Mutating a minibinder against a 4'-phosphopantetheinyl transferase

A phenylalanine at the start of a short helix was the landmark of this target site, offering a binder both an aromatic ring and a backbone available for hydrogen bonding, with two acidic residues right after it. The target was a 4'-phosphopantetheinyl transferase family protein from an uncultured Tateyamaria sp., and the binder was a helical minibinder of 69 residues. All structures and effects here came from comparing computed models, not from measurements.

Target sequence: MTALDALCQQLQGYVGPSVGIGVADPKGLANGLDPVEAVATTRMIDKRLREFAAGRAAARRAMQAIDWPPMPVPMRPDRSPCWPAGVEGSISHCNSAAIATVARSGTIRALGVDMEEAEPLDTDLWDTVLTPDERDRTDNGLTAKRIFCAKEAVYKAQFPITGQLLGFEDVVVTLKGTQFTARIKSGGDDWSGIIVGSKVLPKELIISIVTLH

Starting binder: GILEEFDEYEELLKGSDFQNSPLFNDFLRFKENFKEKAKKVSSEEDYKKLEKEYGEEFNKRFLKLKKKM

At the start, the binder's second helix laid P22 against target Y155, G167 and that phenylalanine, F168, while binder N25, D26 and R29 made polar contacts nearby. The preceding loop reached target R48, D78, R79 and E152. The binder's third helix covered target L125 and T128, and its lysines paired with target D122, D124 and D127. All mutations below were in the binder, and each mutant was compared with the parent, meaning the best design up to that point.

K60R/L65F was predicted to improve binding. Binder R60 kept the lysine's salt bridge to target D127 and also rested against that residue. Binder L65 had touched target L125 and T128, whereas F65 touched L125 and F148. Elsewhere, binder K68 lost its salt bridge to target D122. An aromatic ring plausibly suited this hydrophobic patch, though either mutation could have supplied the gain. This mutant became the parent.

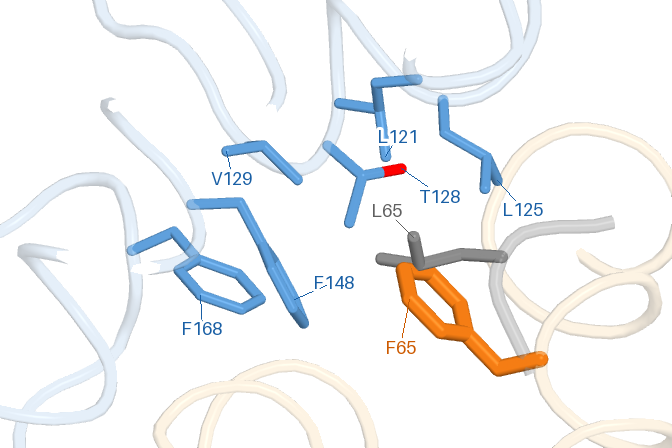
Binder L65F, with the old side chain in gray, the new one in orange, and target residues including L125, T128 and F148 in blue. Each close-up shows one of several predicted models, with close polar atoms joined by dashes; the description keeps to bonds found in a majority of the models.

Q19L/K68R left predicted binding about the same. Binder L19 still lay against target D78 and R79 but could not make the glutamine's hydrogen bond to the D78 backbone. Binder R68 gained a salt bridge to target E116 and contact with F148, while staying near the like charge of target K145. Gains and losses may have cancelled, and the parent was kept.

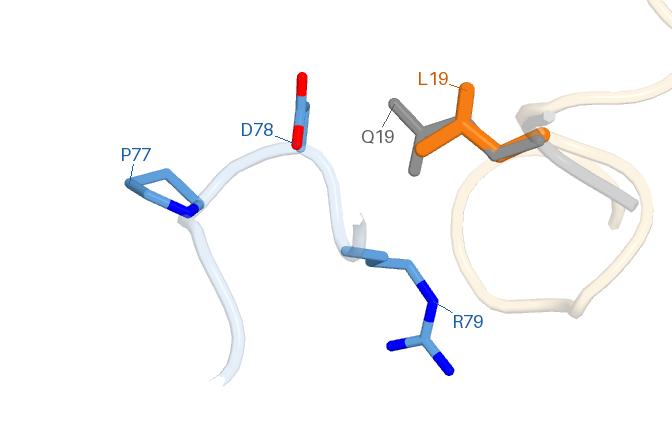
Binder Q19L beside target P77, D78 and R79.

With P22L, the binder was about as likely to bind as before, by the model. Leucine retained the proline's contacts with target Y155, G167 and F168 and added K151, E152 and L166. However, binder S21 lost its hydrogen bond to target E152, and binder R29 its salt bridge to target E169. A larger aliphatic group apparently fitted without net benefit, and it was not carried forward.

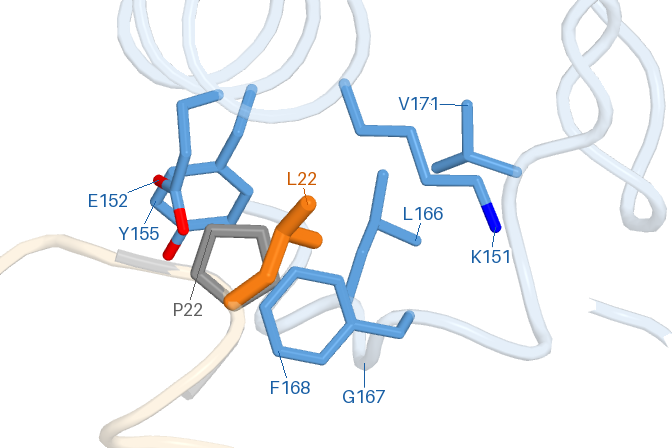
Binder P22L among target K151, E152, Y155, L166, G167 and F168.

P22Y/D26S was expected to reduce affinity sharply. Binder Y22 kept the proline's contacts and extended to target K151, L166 and V171, while the bond from binder S21 to target E152 disappeared. Binder S26 preserved the aspartate's hydrogen bond to the target F168 backbone and replaced a like-charge approach to E169 with a hydrogen bond, but lost contact with G167. Tyrosine may have been too bulky, although the two effects could not be separated. The parent stayed.

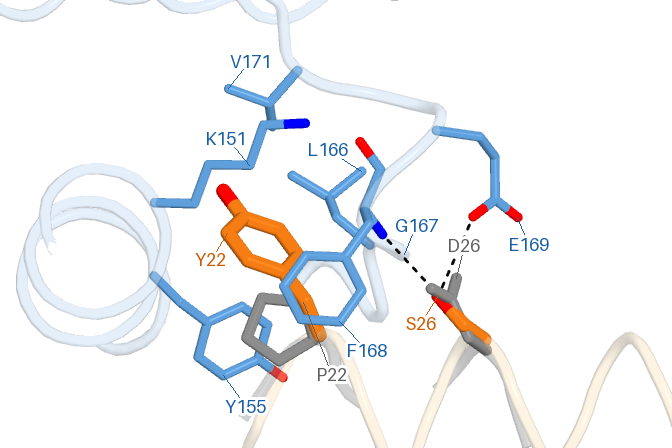
Binder P22Y/D26S with target residues including Y155, F168, E169 and V171.

Q19R/S42D made no appreciable difference to predicted binding. Binder Q19 had touched target D78 and R79 and bonded to the D78 backbone, while R19 only grazed D78. Binder position 42 had no lasting contact with the target in either form. The glutamine's contacts therefore seemed dispensable, and neither mutation was kept.

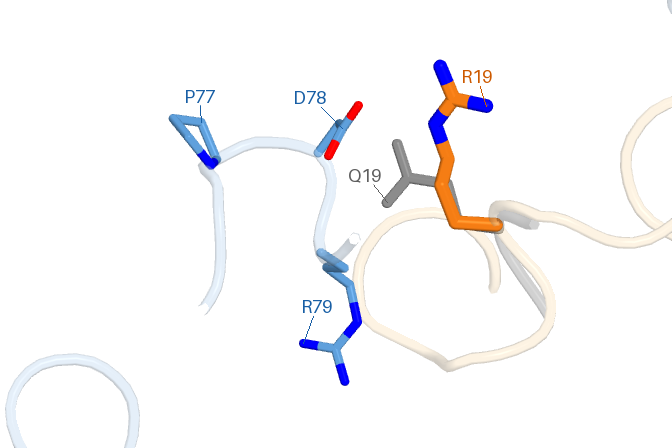
Binder Q19R next to target P77, D78 and R79.

K14N/S16R was predicted to impair binding severely. Binder N14 made a backbone hydrogen bond to target R79, which K14 had only brushed. Binder R16 gave up the serine's backbone bond to R79 and formed a salt bridge with target E51, but sat close to the positive charges of target K47 and R48. That repulsion may have outweighed the new pairing. Binder S21 and R60 also lost their polar links to target E152 and D127, respectively. The mutant was dropped.

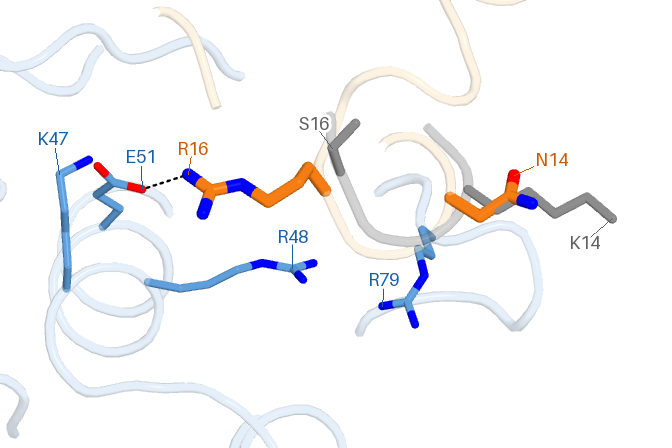
Binder K14N/S16R near target K47, R48, E51 and R79.

R61N was expected to enhance affinity. Both arginine and asparagine made a backbone hydrogen bond to target T128, and the other changes were losses, including the salt bridge from binder R29 to target E169. The gain belonged to this single mutation, but the contacts did not explain it. N61 was carried forward.

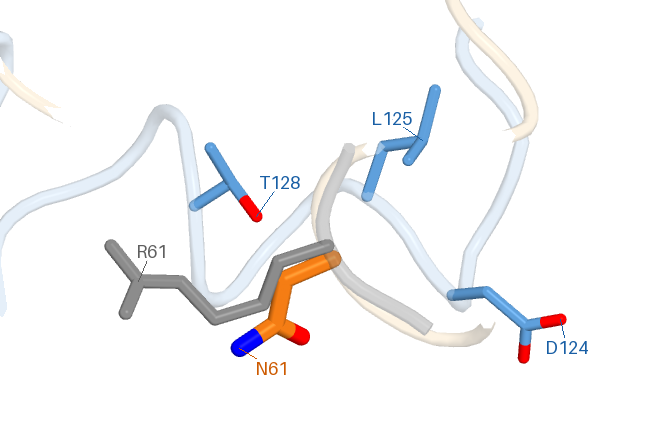
Binder R61N alongside target D124, L125 and T128.

D17H/D26T was predicted to boost binding. Binder D17 had been hydrogen bonded to target H93 in the parent, whereas H17 had no persistent partner. Binder T26 kept the bond to the target F168 backbone and both touched and hydrogen bonded to E169. Binder R29 regained its salt bridge to E169, and binder P22 gained contact with target E152. A neutral side chain beside the target's glutamate was a plausible advantage, though H17 may also have contributed. Both mutations entered the parent.

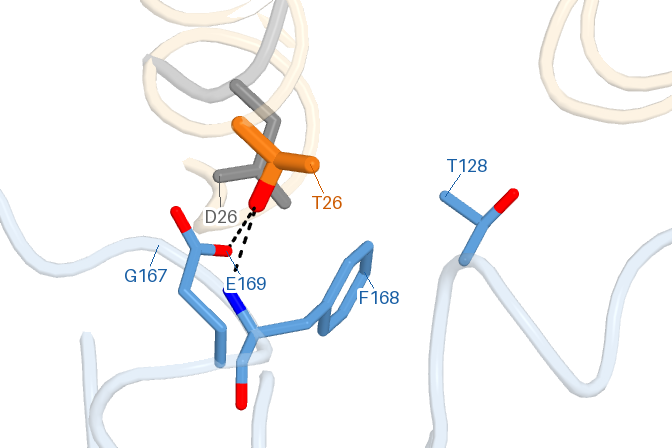
Binder D26T with target T128, G167, F168 and E169.

Q19A/F65Y was less likely to bind, by the model. Binder A19 lost the glutamine's contact with target R79 and hardly reached D78. Binder Y65 stayed against target L125 and F148 but lacked the contact with T128 that F65 made in this parent. A hydroxyl may have been unwelcome in that hydrophobic patch, although the shorter residue 19 could have shared the blame. The parent was retained.

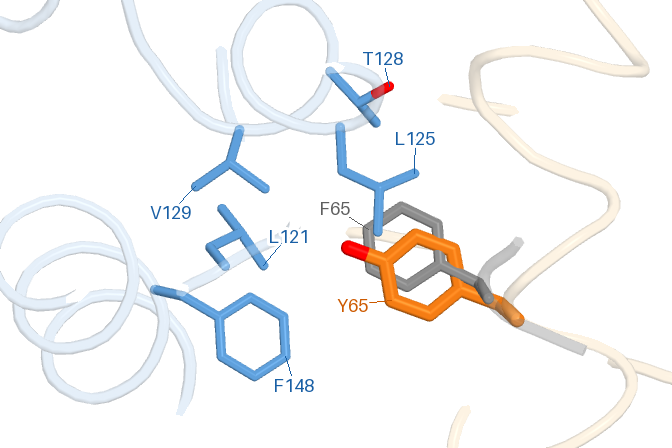
Binder F65Y against target residues including L125, T128 and F148.

For K14R/L23Q, predicted binding was greatly diminished. Binder residue 14 remained only marginally in touch with target R79, and Q23 met target F168 as L23 had. However, the binder shifted on the target, losing the hydrogen bonds from its S21 to target E152 and from its R29 to the target L165 backbone. A polar amide against the phenylalanine seemed the likelier cause, but it was not tested alone. Neither mutation was kept.

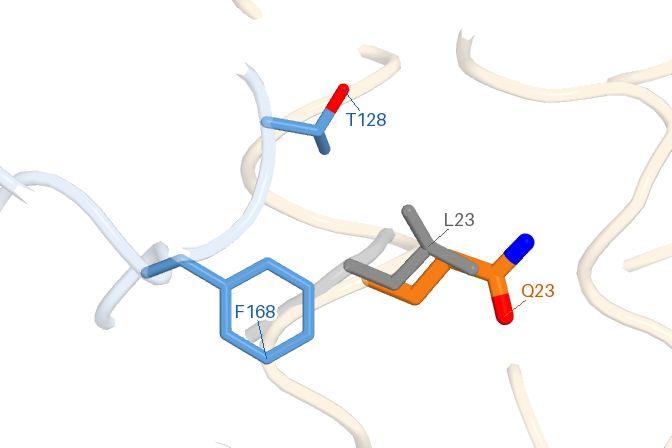
Binder L23Q beside target T128 and F168.

P22T/R60L made the binder far less likely to bind, by the model. In the parent, binder P22 had nestled against target E152, Y155, G167 and F168, while binder R60 by then only skimmed target D124 and L125. The mutant could not be placed reliably, so its contacts were unknown. The proline's more central position made its loss the stronger suspect, and the parent stood.

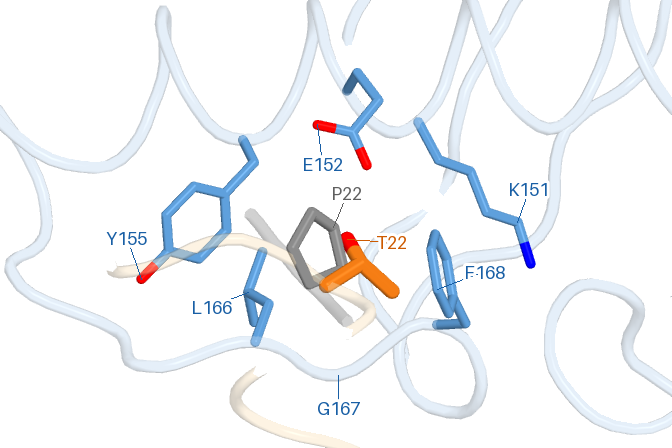
Binder P22T, laid onto the earlier design's pose, with target residues including E152, Y155, G167 and F168.

K64Y/F65Y was expected to reduce affinity by a wide margin. Binder K64 had formed salt bridges with target D122 and D124 while lying along L125, and Y64 kept only the L125 contact. Binder Y65 again lacked contact with target T128, and binder N61 lost its backbone bond to that residue. The drop was larger than in the earlier F65Y mutant, suggesting that a positive charge beside these aspartates mattered. This pair was discarded.

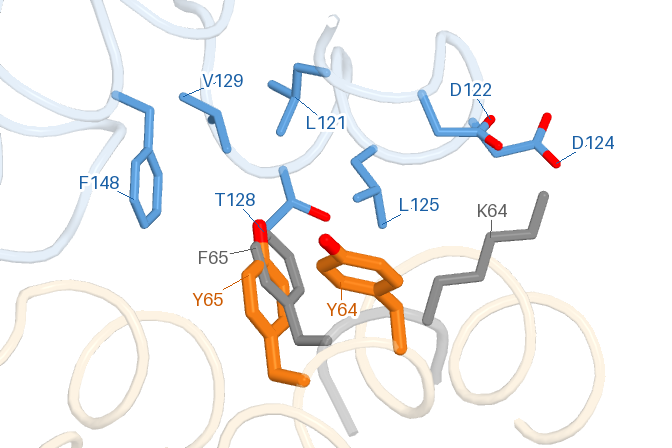
Binder K64Y/F65Y with target residues including D122, D124, L125 and F148.

P22G/K64H was predicted to diminish binding greatly. The model gave no dependable arrangement of the complex, so no new contacts could be read. Glycine removed the ring that had rested against target Y155 and F168, and histidine, being mostly neutral, was probably a poor substitute for lysine beside target D122 and D124. Either change might have been enough, and the parent was unchanged.

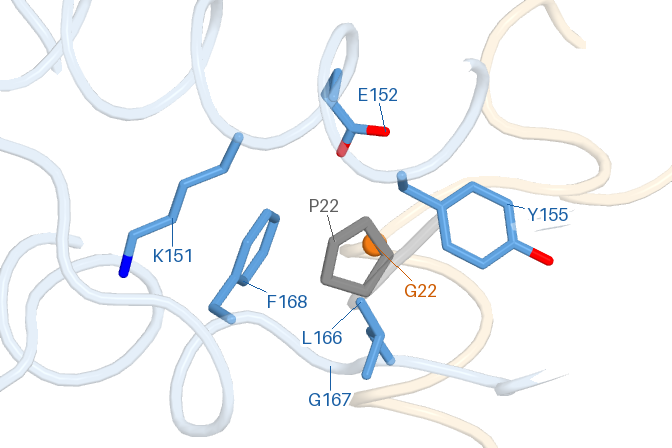
Binder P22G with target residues including Y155, G167 and F168.

L23F was predicted to impair binding. Binder F23 kept the leucine's contact with target F168 and added T128, and binder F65 gained target V129 and F168. Meanwhile, binder F62 came away from target T128, and binder K64 lost its salt bridge to target D122. The larger ring seemed to have rearranged the third helix's contacts at a net cost, so leucine stayed.

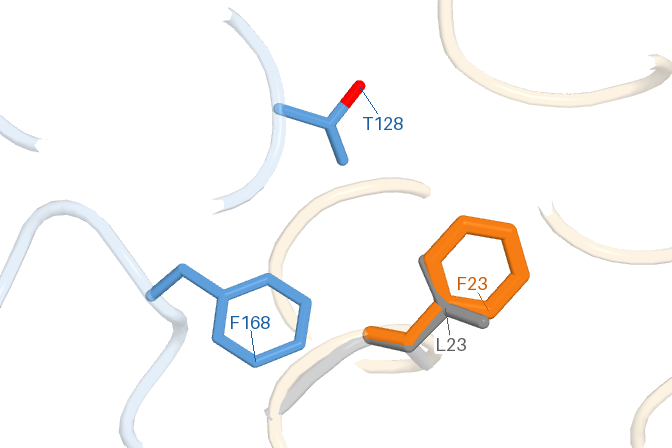
Binder L23F next to target T128 and F168.

With T26S, affinity was expected to fall. Serine made the same hydrogen bonds as threonine, to the target F168 backbone and to E169, but no longer fitted snugly against E169. Binder K64 also sat less closely against target D122. Since the two side chains differ only by a methyl group, that group probably supplied useful packing. T26 was retained.

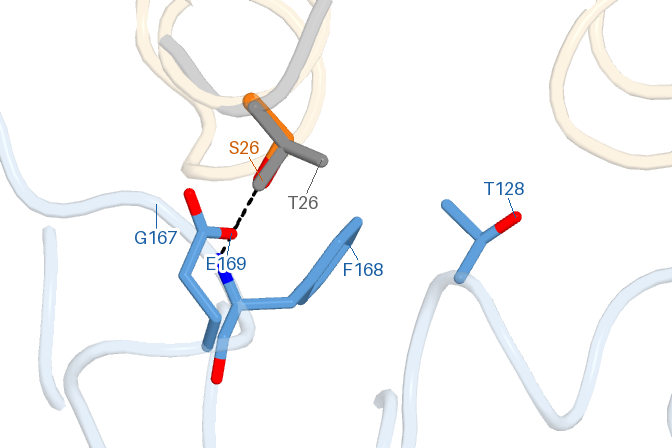
Binder T26S near target T128, G167, F168 and E169.

G15E/T26H was much less likely to bind, by the model. Binder E15 gained a salt bridge and a backbone hydrogen bond to target R79, which glycine had scarcely reached. Binder H26 still bonded to target E169 and now leaned on T128 and F168, but lost the hydrogen bond to the F168 backbone that aspartate, serine and threonine had all made. Binder F62 also lost target T128. The missing backbone bond was a reasonable explanation, though G15E could not be cleared. The mutant was set aside.

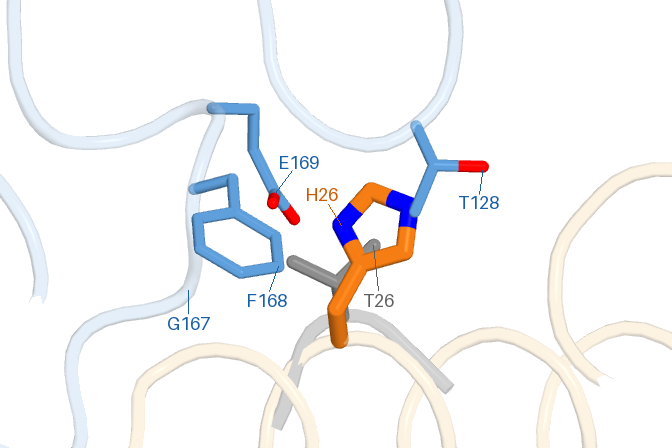
Binder T26H beside target T128, G167, F168 and E169.

S21E/N61D was predicted to impair binding heavily. Binder S21 had hydrogen bonded to target E152, whereas E21 put a negative charge next to it. Binder D61 kept the backbone bond to target T128, but binder F62 and K64 lost close contact with target T128 and D122, respectively. P22L had lost the serine's bond without a net penalty, so repulsion seemed the better explanation, whether from E21 or from D61 near the target's acidic helix. The parent was kept.

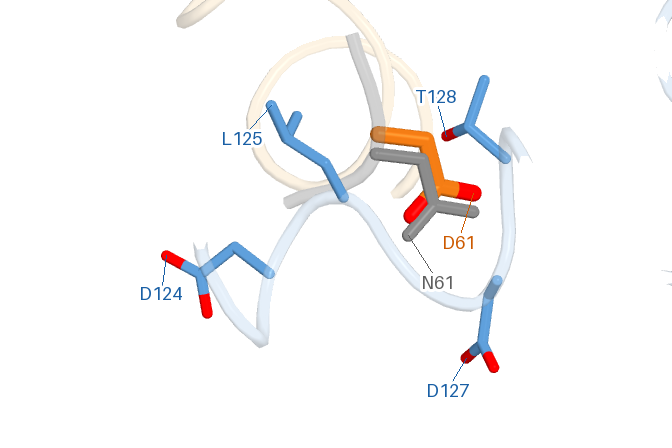
Binder N61D alongside target D124, L125, D127 and T128.

The best design overall carried D17H/D26T/K60R/R61N/L65F and was far more likely to bind than the starting design, by the model, with a confidently predicted interface.

Final binder: GILEEFDEYEELLKGSHFQNSPLFNTFLRFKENFKEKAKKVSSEEDYKKLEKEYGEEFNRNFLKFKKKM

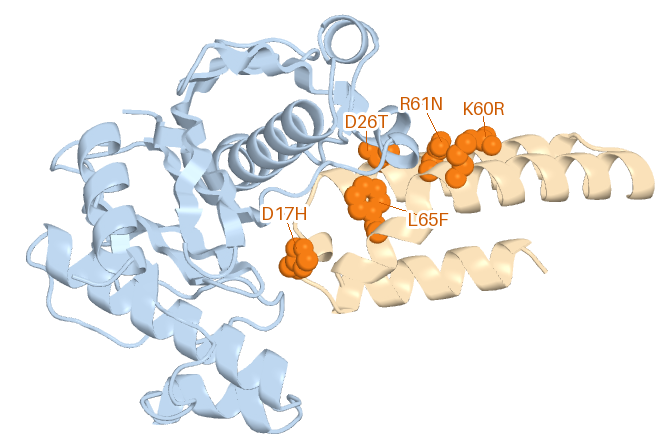
The whole final complex, with the target in pale blue, the binder in pale orange, and side chains that differ from the start as orange spheres.

Around target Y155 and F168, the predictions favored nonpolar side chains of moderate size: proline at binder position 22, where leucine was tolerated, and leucine over phenylalanine at 23. Polar binder residues held the adjoining backbone, with N25 bonding to target L166, T26 to F168 and R29 to L165. Binder N25 also bonded to target Y155, and R29 paired with target E169 and D170, though neither position was varied. At binder position 26, threonine's combination of a hydroxyl and a methyl group did best.

On the binder's third helix, the favored arrangement put lysine at 64 beside target D122 and D124, phenylalanine at 65 against target L125, T128 and F148, and, for unclear reasons, asparagine rather than arginine at 61. In the binder's loop, a small hydrogen bonding residue at 21 appeared to suit target E152, while position 19 seemed permissive.

The changes to avoid were mostly inferred from double mutants and so were less certain: an acid facing target E152, arginine beside target K47 and R48, tyrosine, threonine or glycine at binder position 22, a polar residue at 23, histidine at 26, loss of charge at 64, and tyrosine at 65. Across the series, the predictions favored matching the site's size and charge over simply adding contacts.